Biochemist: This site on intercellular adhesion protein R, from Enterobacterales, is a long, largely hydrophobic stretch of helices with charged residues scattered along it. How does an 80-residue minibinder cover the greasy parts while accommodating the charges?

The target, possibly one domain of the protein, is: MTQSVTENGTRGPAGHNVRDQIVDAAMQHFAHYGYEKTTVSDLARAIGFSKAYIYKFFESKQAIGEVICSTRLAMIMQHVEVAIADAPGASEQLRRLFRTLSVTGTELFFHERKTL

The starting binder is: SEKISPEDIKLIKILEDAIKAVEENFKNPKAKRLAKRLLRAFKRFKQTQGADSLRELIKLLRELLKDMNPKVFFVIFFIN

Co-folded model of the target and the binder:
């Protein structure tokens, strides 16, 4: 999976395809093994990249997690807005907001809460 | 609903504690302002325990979550 424009660390248009590959691998690995137990070395091994190459795109495991979270947060908040739009009062809005955050957040953040 | 349930009070305590725990970590200026307004709204809700103050809390919380740095959201709900 050689990138013609990444040899000296400079990213070209294909750079965000590699970045997306790293994010996808991280999502799968975090979901299977948990966020805390997954290392950048594990991700590198899983997709055939060097750890150094992953670090060209992300400063840390947490930076990878933040990209995953930003996309998921936007989707969660859209679901929250839909869920509370027809709630009959403030109490029901609160319960629907919290329930949607809890359910969707658990699914999106890899449910390995006991390892954190 | 006009009546504030014990479950509502429990959820509000959880949210208040979470916001207080991460308030200093907000880097987005809009999020910082919303968090301060939200903390004042928690105080008002504790004084009134009414539907209007709860409605204000929910409005500010929705705005904060929409503008929140993903790192802060991650800490609040999934890393601690």
């Amino acid at each position: 999976m050689t990138q013609s424009v990444t040899e000296n660390g400079t990213r070209g248009p294909a750079g965000h395809n590699v970045r997306d590959q790293i994010v996808d691998a991280a999502m799968q690995h975090f979901a299977h093994y948990g966020y805390e137990k997954t290392t950048v070395s594990d991700l590198a091994r899983a997709i055939g990249f060097s750890k150094a190459y992953i670090y060209k795109f992300f400063e840390s495991k947490q930076a990878i997690g933040e990209v995953i979270c930003s996309t998921r947060l936007a989707m969660i908040m859209q679901h929250v807005e839909v869920a509370i739009a027809d709630a009959p009062g403030a109490s029901e809005q609160l319960r629907r907001l919290f329930r949607t955050l809890s359910v969707t957040g658990t699914e999106l953040f890899f449910h390995e809460r006991k390892t954190l | 609903s006009e009546k504030i349930s014990p479950e509502d009070i429990k959820l509000i305590k959880i949210l208040e504690d979470a916001i207080k725990a991460v308030e200093e970590n907000f880097k987005n200026p809009k999020a910082k302002r919303l968090a301060k307004r939200l903390l004042r709204a928690f105080k008002r809700f504790k004084q009134t325990q009414g539907a209007d103050s709860l409605r204000e809390l929910i409005k500010l919380l929705r705005e904060l979550l929409k503008d929140m740095n993903p790192k802060v959201f991650f800490v609040i709900f999934f890393i601690n």

Structural biologist: Every structure and outcome here is computed, with binding judged from scores of predicted interfaces rather than measured. Initially, the binder's first helix lies against target L94, R95 and F98, its third runs from target A90 toward M77, and its fourth reaches target Y35, C69, L73 and F109. Each candidate is compared with the incumbent, the best design so far.

Biochemist: Binder K3, in the opening loop, only grazes target S91. What does K3L do?

Structural biologist: Predicted binding is unchanged. Leucine also just brushes S91, so it probably has little to bury. Elsewhere, binder F78 gains target F110 while binder F74 loses target Y35. The starting design remains the incumbent.

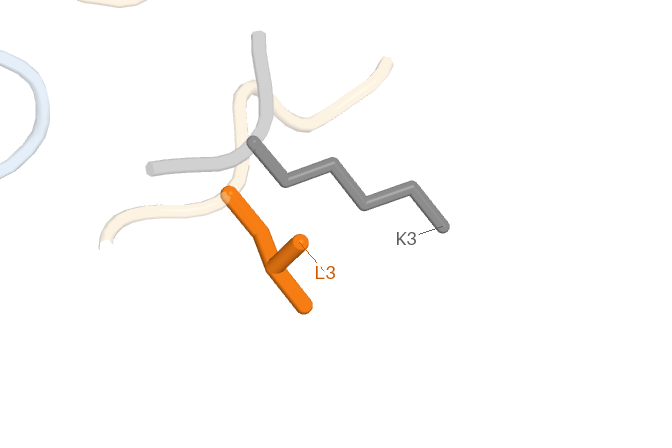
Binder K3L, with no target residue near enough to draw; close-ups show old side chains in gray, new ones in orange and target residues in blue. Here and below, any dashes link polar atoms that lie close in one sampled model; some don't hold up in repeat predictions, and the text doesn't count them.

Biochemist: Take K3R, L11P, I12V and L61F together. In the first helix, L11 touches target L94, R95 and F98, and I12 touches L94; in the third, L61 meets target L97.

Structural biologist: The modelled interface deteriorates sharply, and the binder cannot be placed reliably. Proline is a plausible culprit because it disrupts helical hydrogen bonding, but no substitution is isolated.

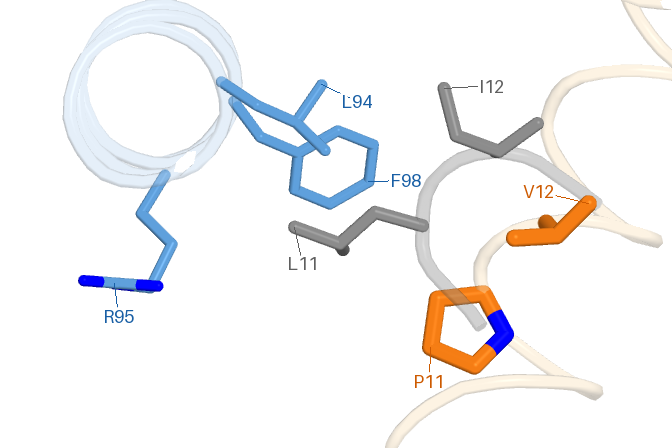
Binder L11P and I12V, laid onto the earlier pose beside target L94, R95 and F98.

Biochemist: Near the binder's tail, I79 rests against target Y35. How does I79Y fare?

Structural biologist: It scores about level, so the incumbent stays. Tyrosine only skims target Y35 and E36, suggesting that close packing at this position matters little.

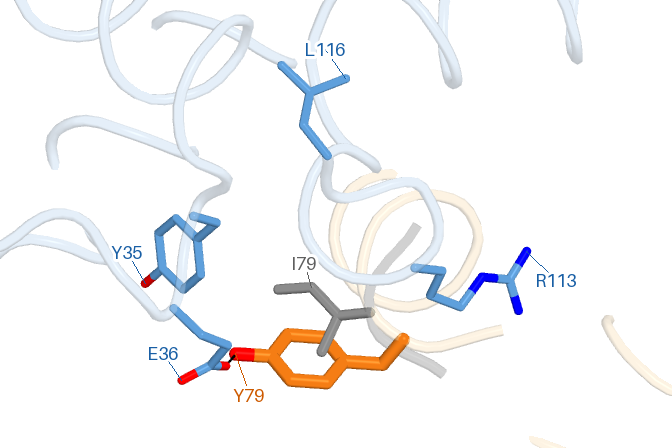
Binder I79Y with target Y35, E36, R113 and L116.

Biochemist: And M68L, in a binder loop that makes glancing contact with target L73?

Structural biologist: There is no appreciable change in predicted binding. Leucine is equally marginal to L73, as might be expected when one hydrophobic residue replaces another at the rim.

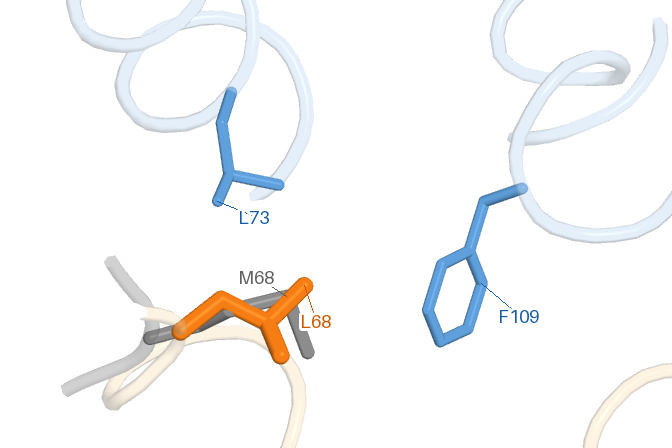
Binder M68L near target L73 and F109.

Biochemist: What about I12G alone, removing a first-helix side chain that contacts target L94?

Structural biologist: That is expected to reduce affinity greatly, and no dependable pose emerges. Glycine offers L94 no side chain and favors helices poorly, so both packing and helix stability may suffer.

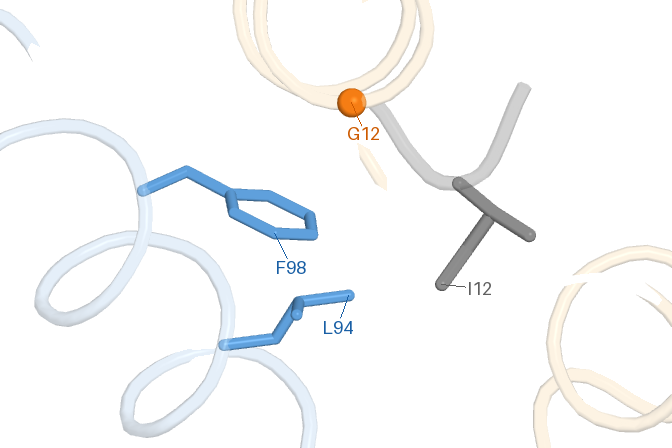
Binder I12G with target L94 and F98.

Biochemist: The binder's terminal N80 lies just within reach of target R113. What happens with N80D?

Structural biologist: The candidate is inferior by the score, and its placement is uncertain. An acid near arginine sounds attractive, but there is no trustworthy geometry to show a salt bridge or explain the loss.

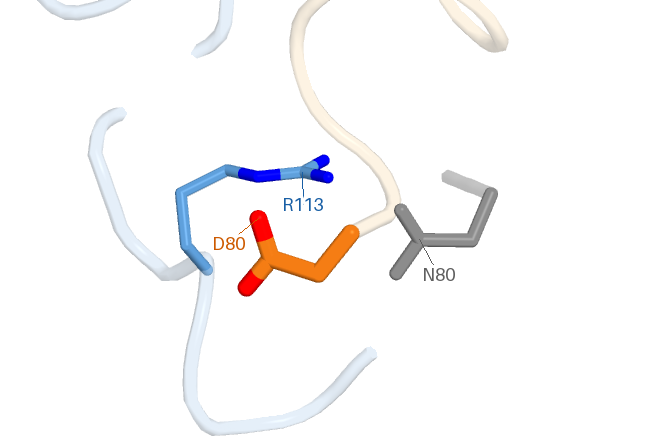
Binder N80D, laid onto the earlier pose near target R113.

Biochemist: In the third helix, binder I58 sits against target A90, Q93 and L94. What does I58L give?

Structural biologist: The modelled interface improves, making this the incumbent. Leucine touches the same residues, so the contacts alone do not explain it. Leucine branches farther from the backbone than isoleucine, which may suit both the helix and this surface better.

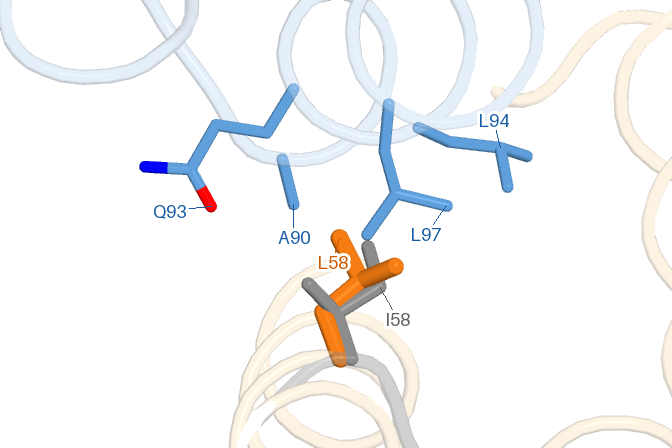
Binder I58L among target A90, Q93, L94 and L97.

Biochemist: Binder F73, in the fourth helix, contacts target L73 and F109. How about F73I?

Structural biologist: Predicted binding is reduced. Isoleucine keeps both partners, but binder F78 loses target F109. In this background, the ring may help arrange the neighboring aromatic packing. F73 stays.

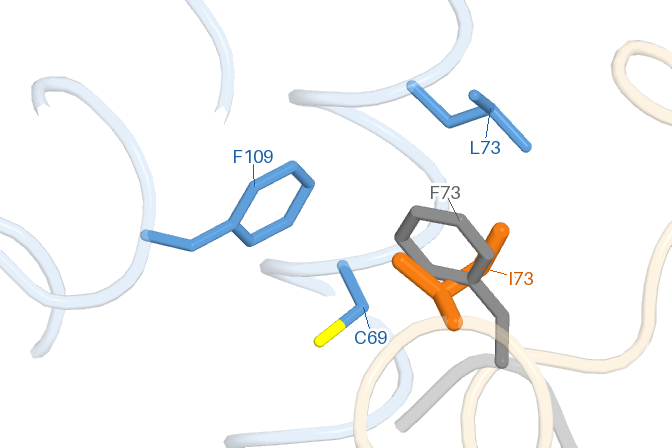
Binder F73I with target C69, L73 and F109.

Biochemist: Consider K3T, R55K, L61I and L65M. Binder K3 and R55 only brush target S91 and A90, respectively, while third-helix L61 and L65 contact target L97 and M77.

Structural biologist: This set is far inferior by the score, with no credible docking arrangement. Reshaping two interface leucines could spoil the fit despite preserving hydrophobicity, although the other substitutions may contribute.

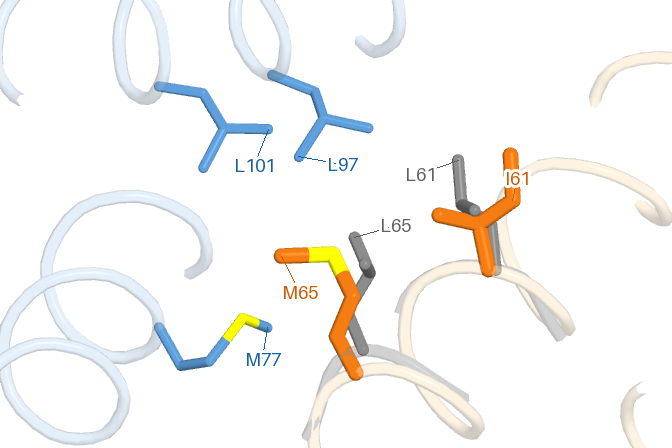
Binder L65M and L61I with target M77, L97 and L101.

Biochemist: Binder P70, early in the fourth helix, lies against target S70. What follows from P70G?

Structural biologist: It is expected to enhance affinity and becomes the incumbent. The glycine backbone hydrogen-bonds to target S70, binder F73 gains target C69, and binder F77 gains target C69 and T104. Removing the proline ring probably lets this helix settle closer.

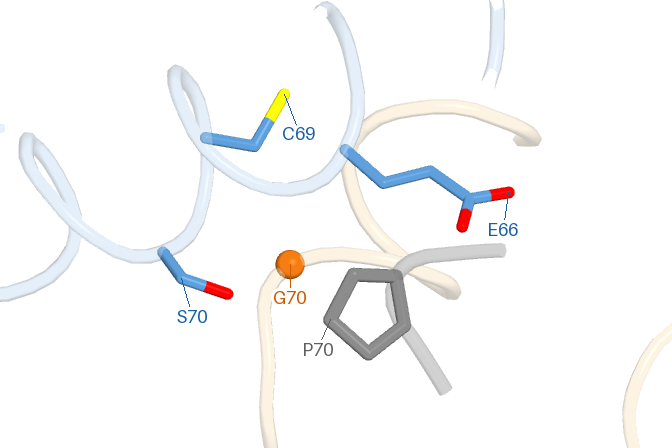
Binder P70G beside target E66, C69 and S70.

Biochemist: Then G70L changes the residue making that backbone hydrogen bond to target S70. With what result?

Structural biologist: The modelled interface deteriorates. Leucine reaches target C69, but the hydrogen bond disappears and the pose shifts. Although binder R62 gains target L97, binder F73 loses C69, and binder F74 loses target Y35 and Q62. Glycine outscores both proline and leucine, suggesting little room for a side chain, and it stays.

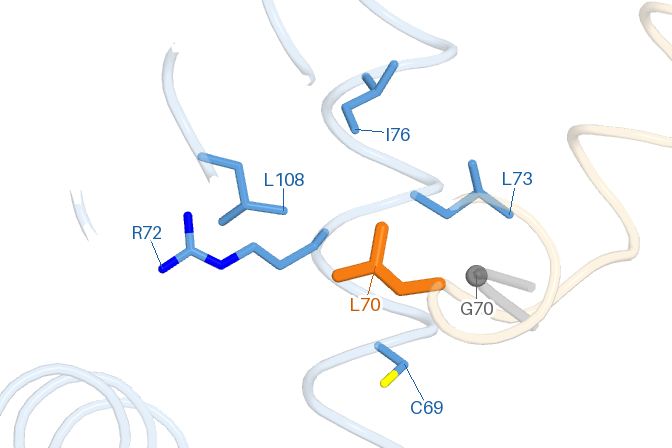
Binder G70L, with the old binder laid onto the new pose, near target C69, R72, L73, I76 and L108.

Biochemist: Binder E2, in the opening loop, has no consistent target partner. Does E2D matter?

Structural biologist: Predicted binding is essentially the same. Aspartate touches target G89 and hydrogen-bonds to the backbone of target A90, but contacts from a presumably mobile terminus may be worth little. It is not retained.

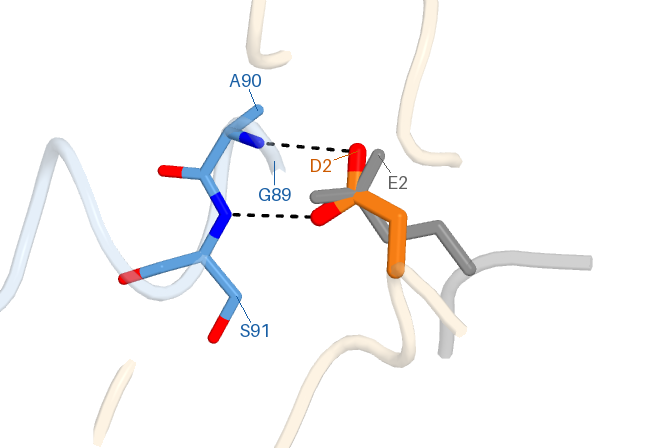
Binder E2D near target G89, A90 and S91.

Biochemist: Now I14Y, V22A, A51E and F73I arrive together. In the first helix, I14 contacts target F98 and V22 has no regular partner. Third-helix A51 grazes target A90, while F73 now touches target C69, L73, I76, M77 and L101.

Structural biologist: The combination is superior by the score, and all its substitutions enter the incumbent. Binder Y14 lies against F98, possibly adding aromatic packing. Binder E51 contacts A90 and hydrogen-bonds to its backbone, while binder A22 still has no stable target contact. Binder I73 keeps only C69 and L73. None can take individual credit. F73I alone scored lower before glycine occupied binder position 70, so either the setting has changed its effect or its companions outweigh a cost.

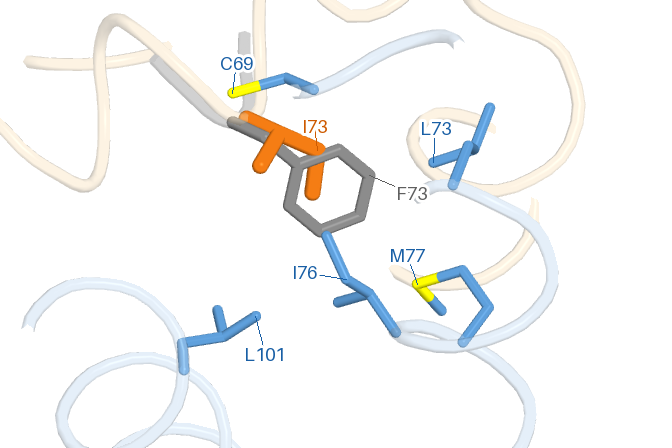
Binder F73I with target C69, L73, I76, M77 and L101.

Biochemist: Binder I12 still rests on target L94. What does I12F do?

Structural biologist: It is predicted to impair binding severely. Phenylalanine keeps L94, but the surroundings rearrange: binder D8, E51 and K66 lose packing against target L94, A90 and E81, respectively, while binder D8 and L54 gain it against target R95 and S91. With glycine also faring badly, this position appears to need a side chain of intermediate size.

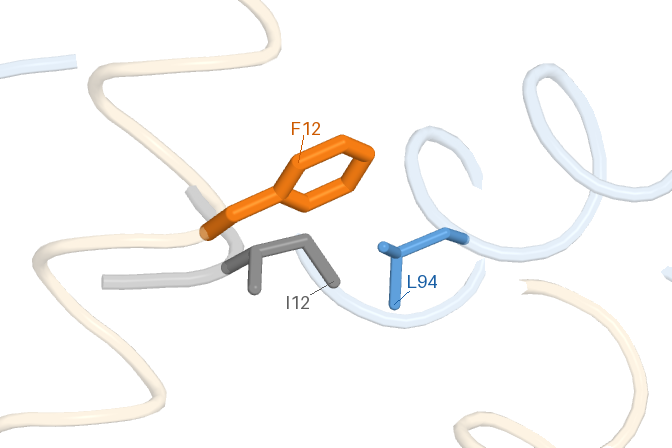
Binder I12F beside target L94.

Biochemist: And L54A, where the binder's third helix meets target A90?

Structural biologist: Predicted binding is reduced. Alanine touches target A90 and S91, but the pose moves. Binder D8 and I12 gain target F98, and binder F45 gains target L94, yet D8 loses its hydrogen bond to target S91, its salt bridge with target R95 and its contact with L94. Leucine may be a spacer that keeps those partners aligned, and it stays.

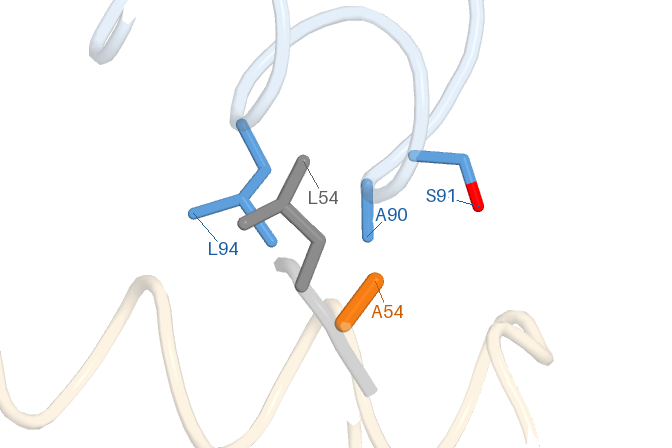
Binder L54A, with the old binder laid onto the new pose, near target A90, S91 and L94.

Biochemist: In this incumbent, binder K3 makes a backbone hydrogen bond to target S91. How does K3L fare here?

Structural biologist: Again the score hardly moves. Leucine merely grazes S91, and binder F74 loses target F109. That hydrogen bond appears dispensable, but the incumbent keeps its lysine.

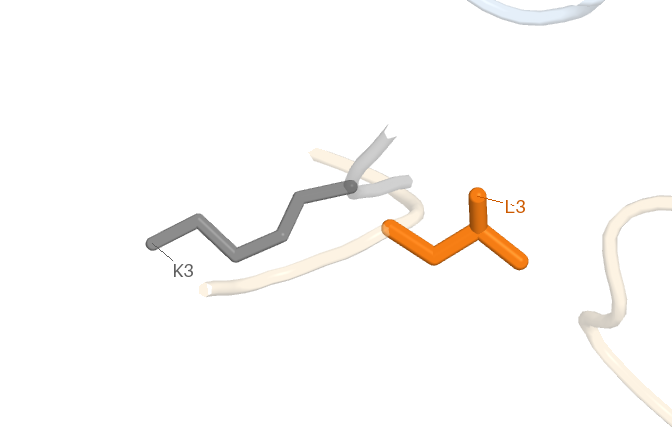
Binder K3L, with no target residue close enough to appear.

Biochemist: What of S1Y, L11F, L54I and R55T? Binder S1 has no lasting contact, and L11 touches target L94, R95, F98 and L116. Binder L54 meets target A90, while R55 skims target G89 and A90.

Structural biologist: A large reduction in affinity is predicted, and the pose is unreliable. A ring at binder position 11 could crowd the target, and isoleucine and threonine could strain the third helix, but these possibilities cannot be separated.

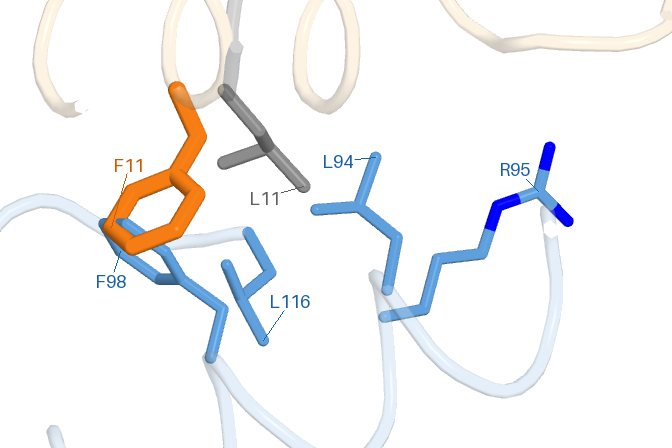
Binder L11F, laid onto the earlier pose among target L94, R95, F98 and L116.

Biochemist: Binder N25, in the first helix, has no persistent target contact. What does N25K change?

Structural biologist: Predicted binding is effectively unaltered, so it is not kept. Lysine just reaches target Q62, while binder K71 loses its salt bridge with target E66. Neither seems decisive.

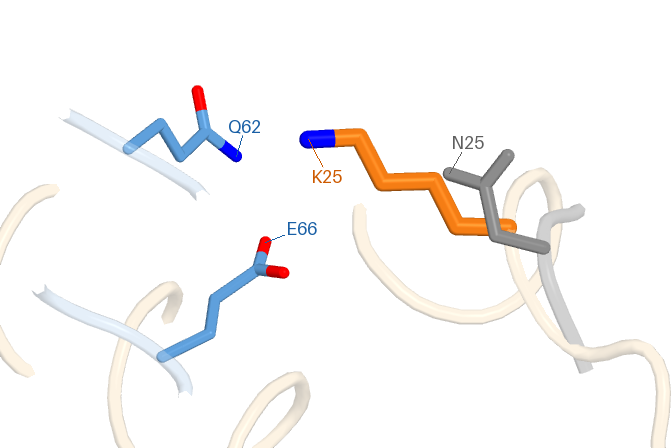
Binder N25K near target Q62 and E66.

Biochemist: Which design comes out best overall?

Structural biologist: The one carrying I58L, P70G, I14Y, V22A, A51E and F73I. Its interface is confidently modelled and far superior to the starting one by the score.

Its sequence is: SEKISPEDIKLIKYLEDAIKAAEENFKNPKAKRLAKRLLRAFKRFKQTQGEDSLRELLKLLRELLKDMNGKVIFVIFFIN

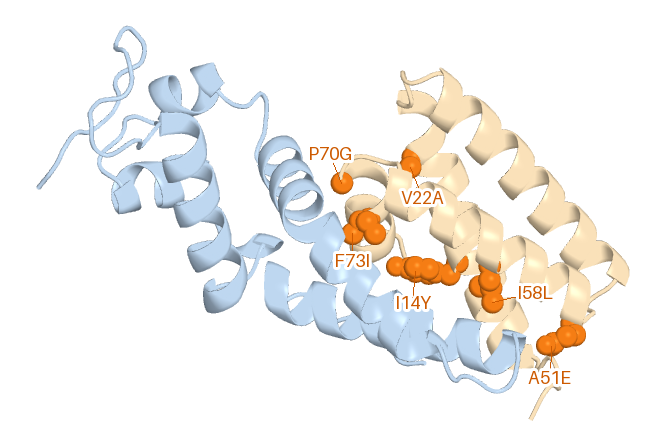
The final complex, with the target in pale blue, the binder in pale orange and side chains differing from the start as orange spheres.

Biochemist: So what does this target want from a binder?

Structural biologist: The predictions favor closely fitted hydrophobic packing. Around target A90, L94 and F98, that means isoleucine at binder position 12 and leucines at 54 and 58, supported by binder L11, Y14 and L15. Binder L61 and L65 cover target L97 and M77, though neither is varied alone. Glycine is preferred at binder position 70, apparently letting binder I73, F74, F77 and F78 spread across the surface around target Y35, C69, L73 and F109.

Polar partners border this packing in the model: binder D8 pairs with target S91 and R95, binder R62 and K66 with target E81, and binder E51 with the backbone of target A90, although their individual worth is untested. The predictions argue against glycine or phenylalanine at binder position 12, alanine at 54, proline or leucine at 70, and aspartate at 80, and they offer little reward for extra contacts at the fringe.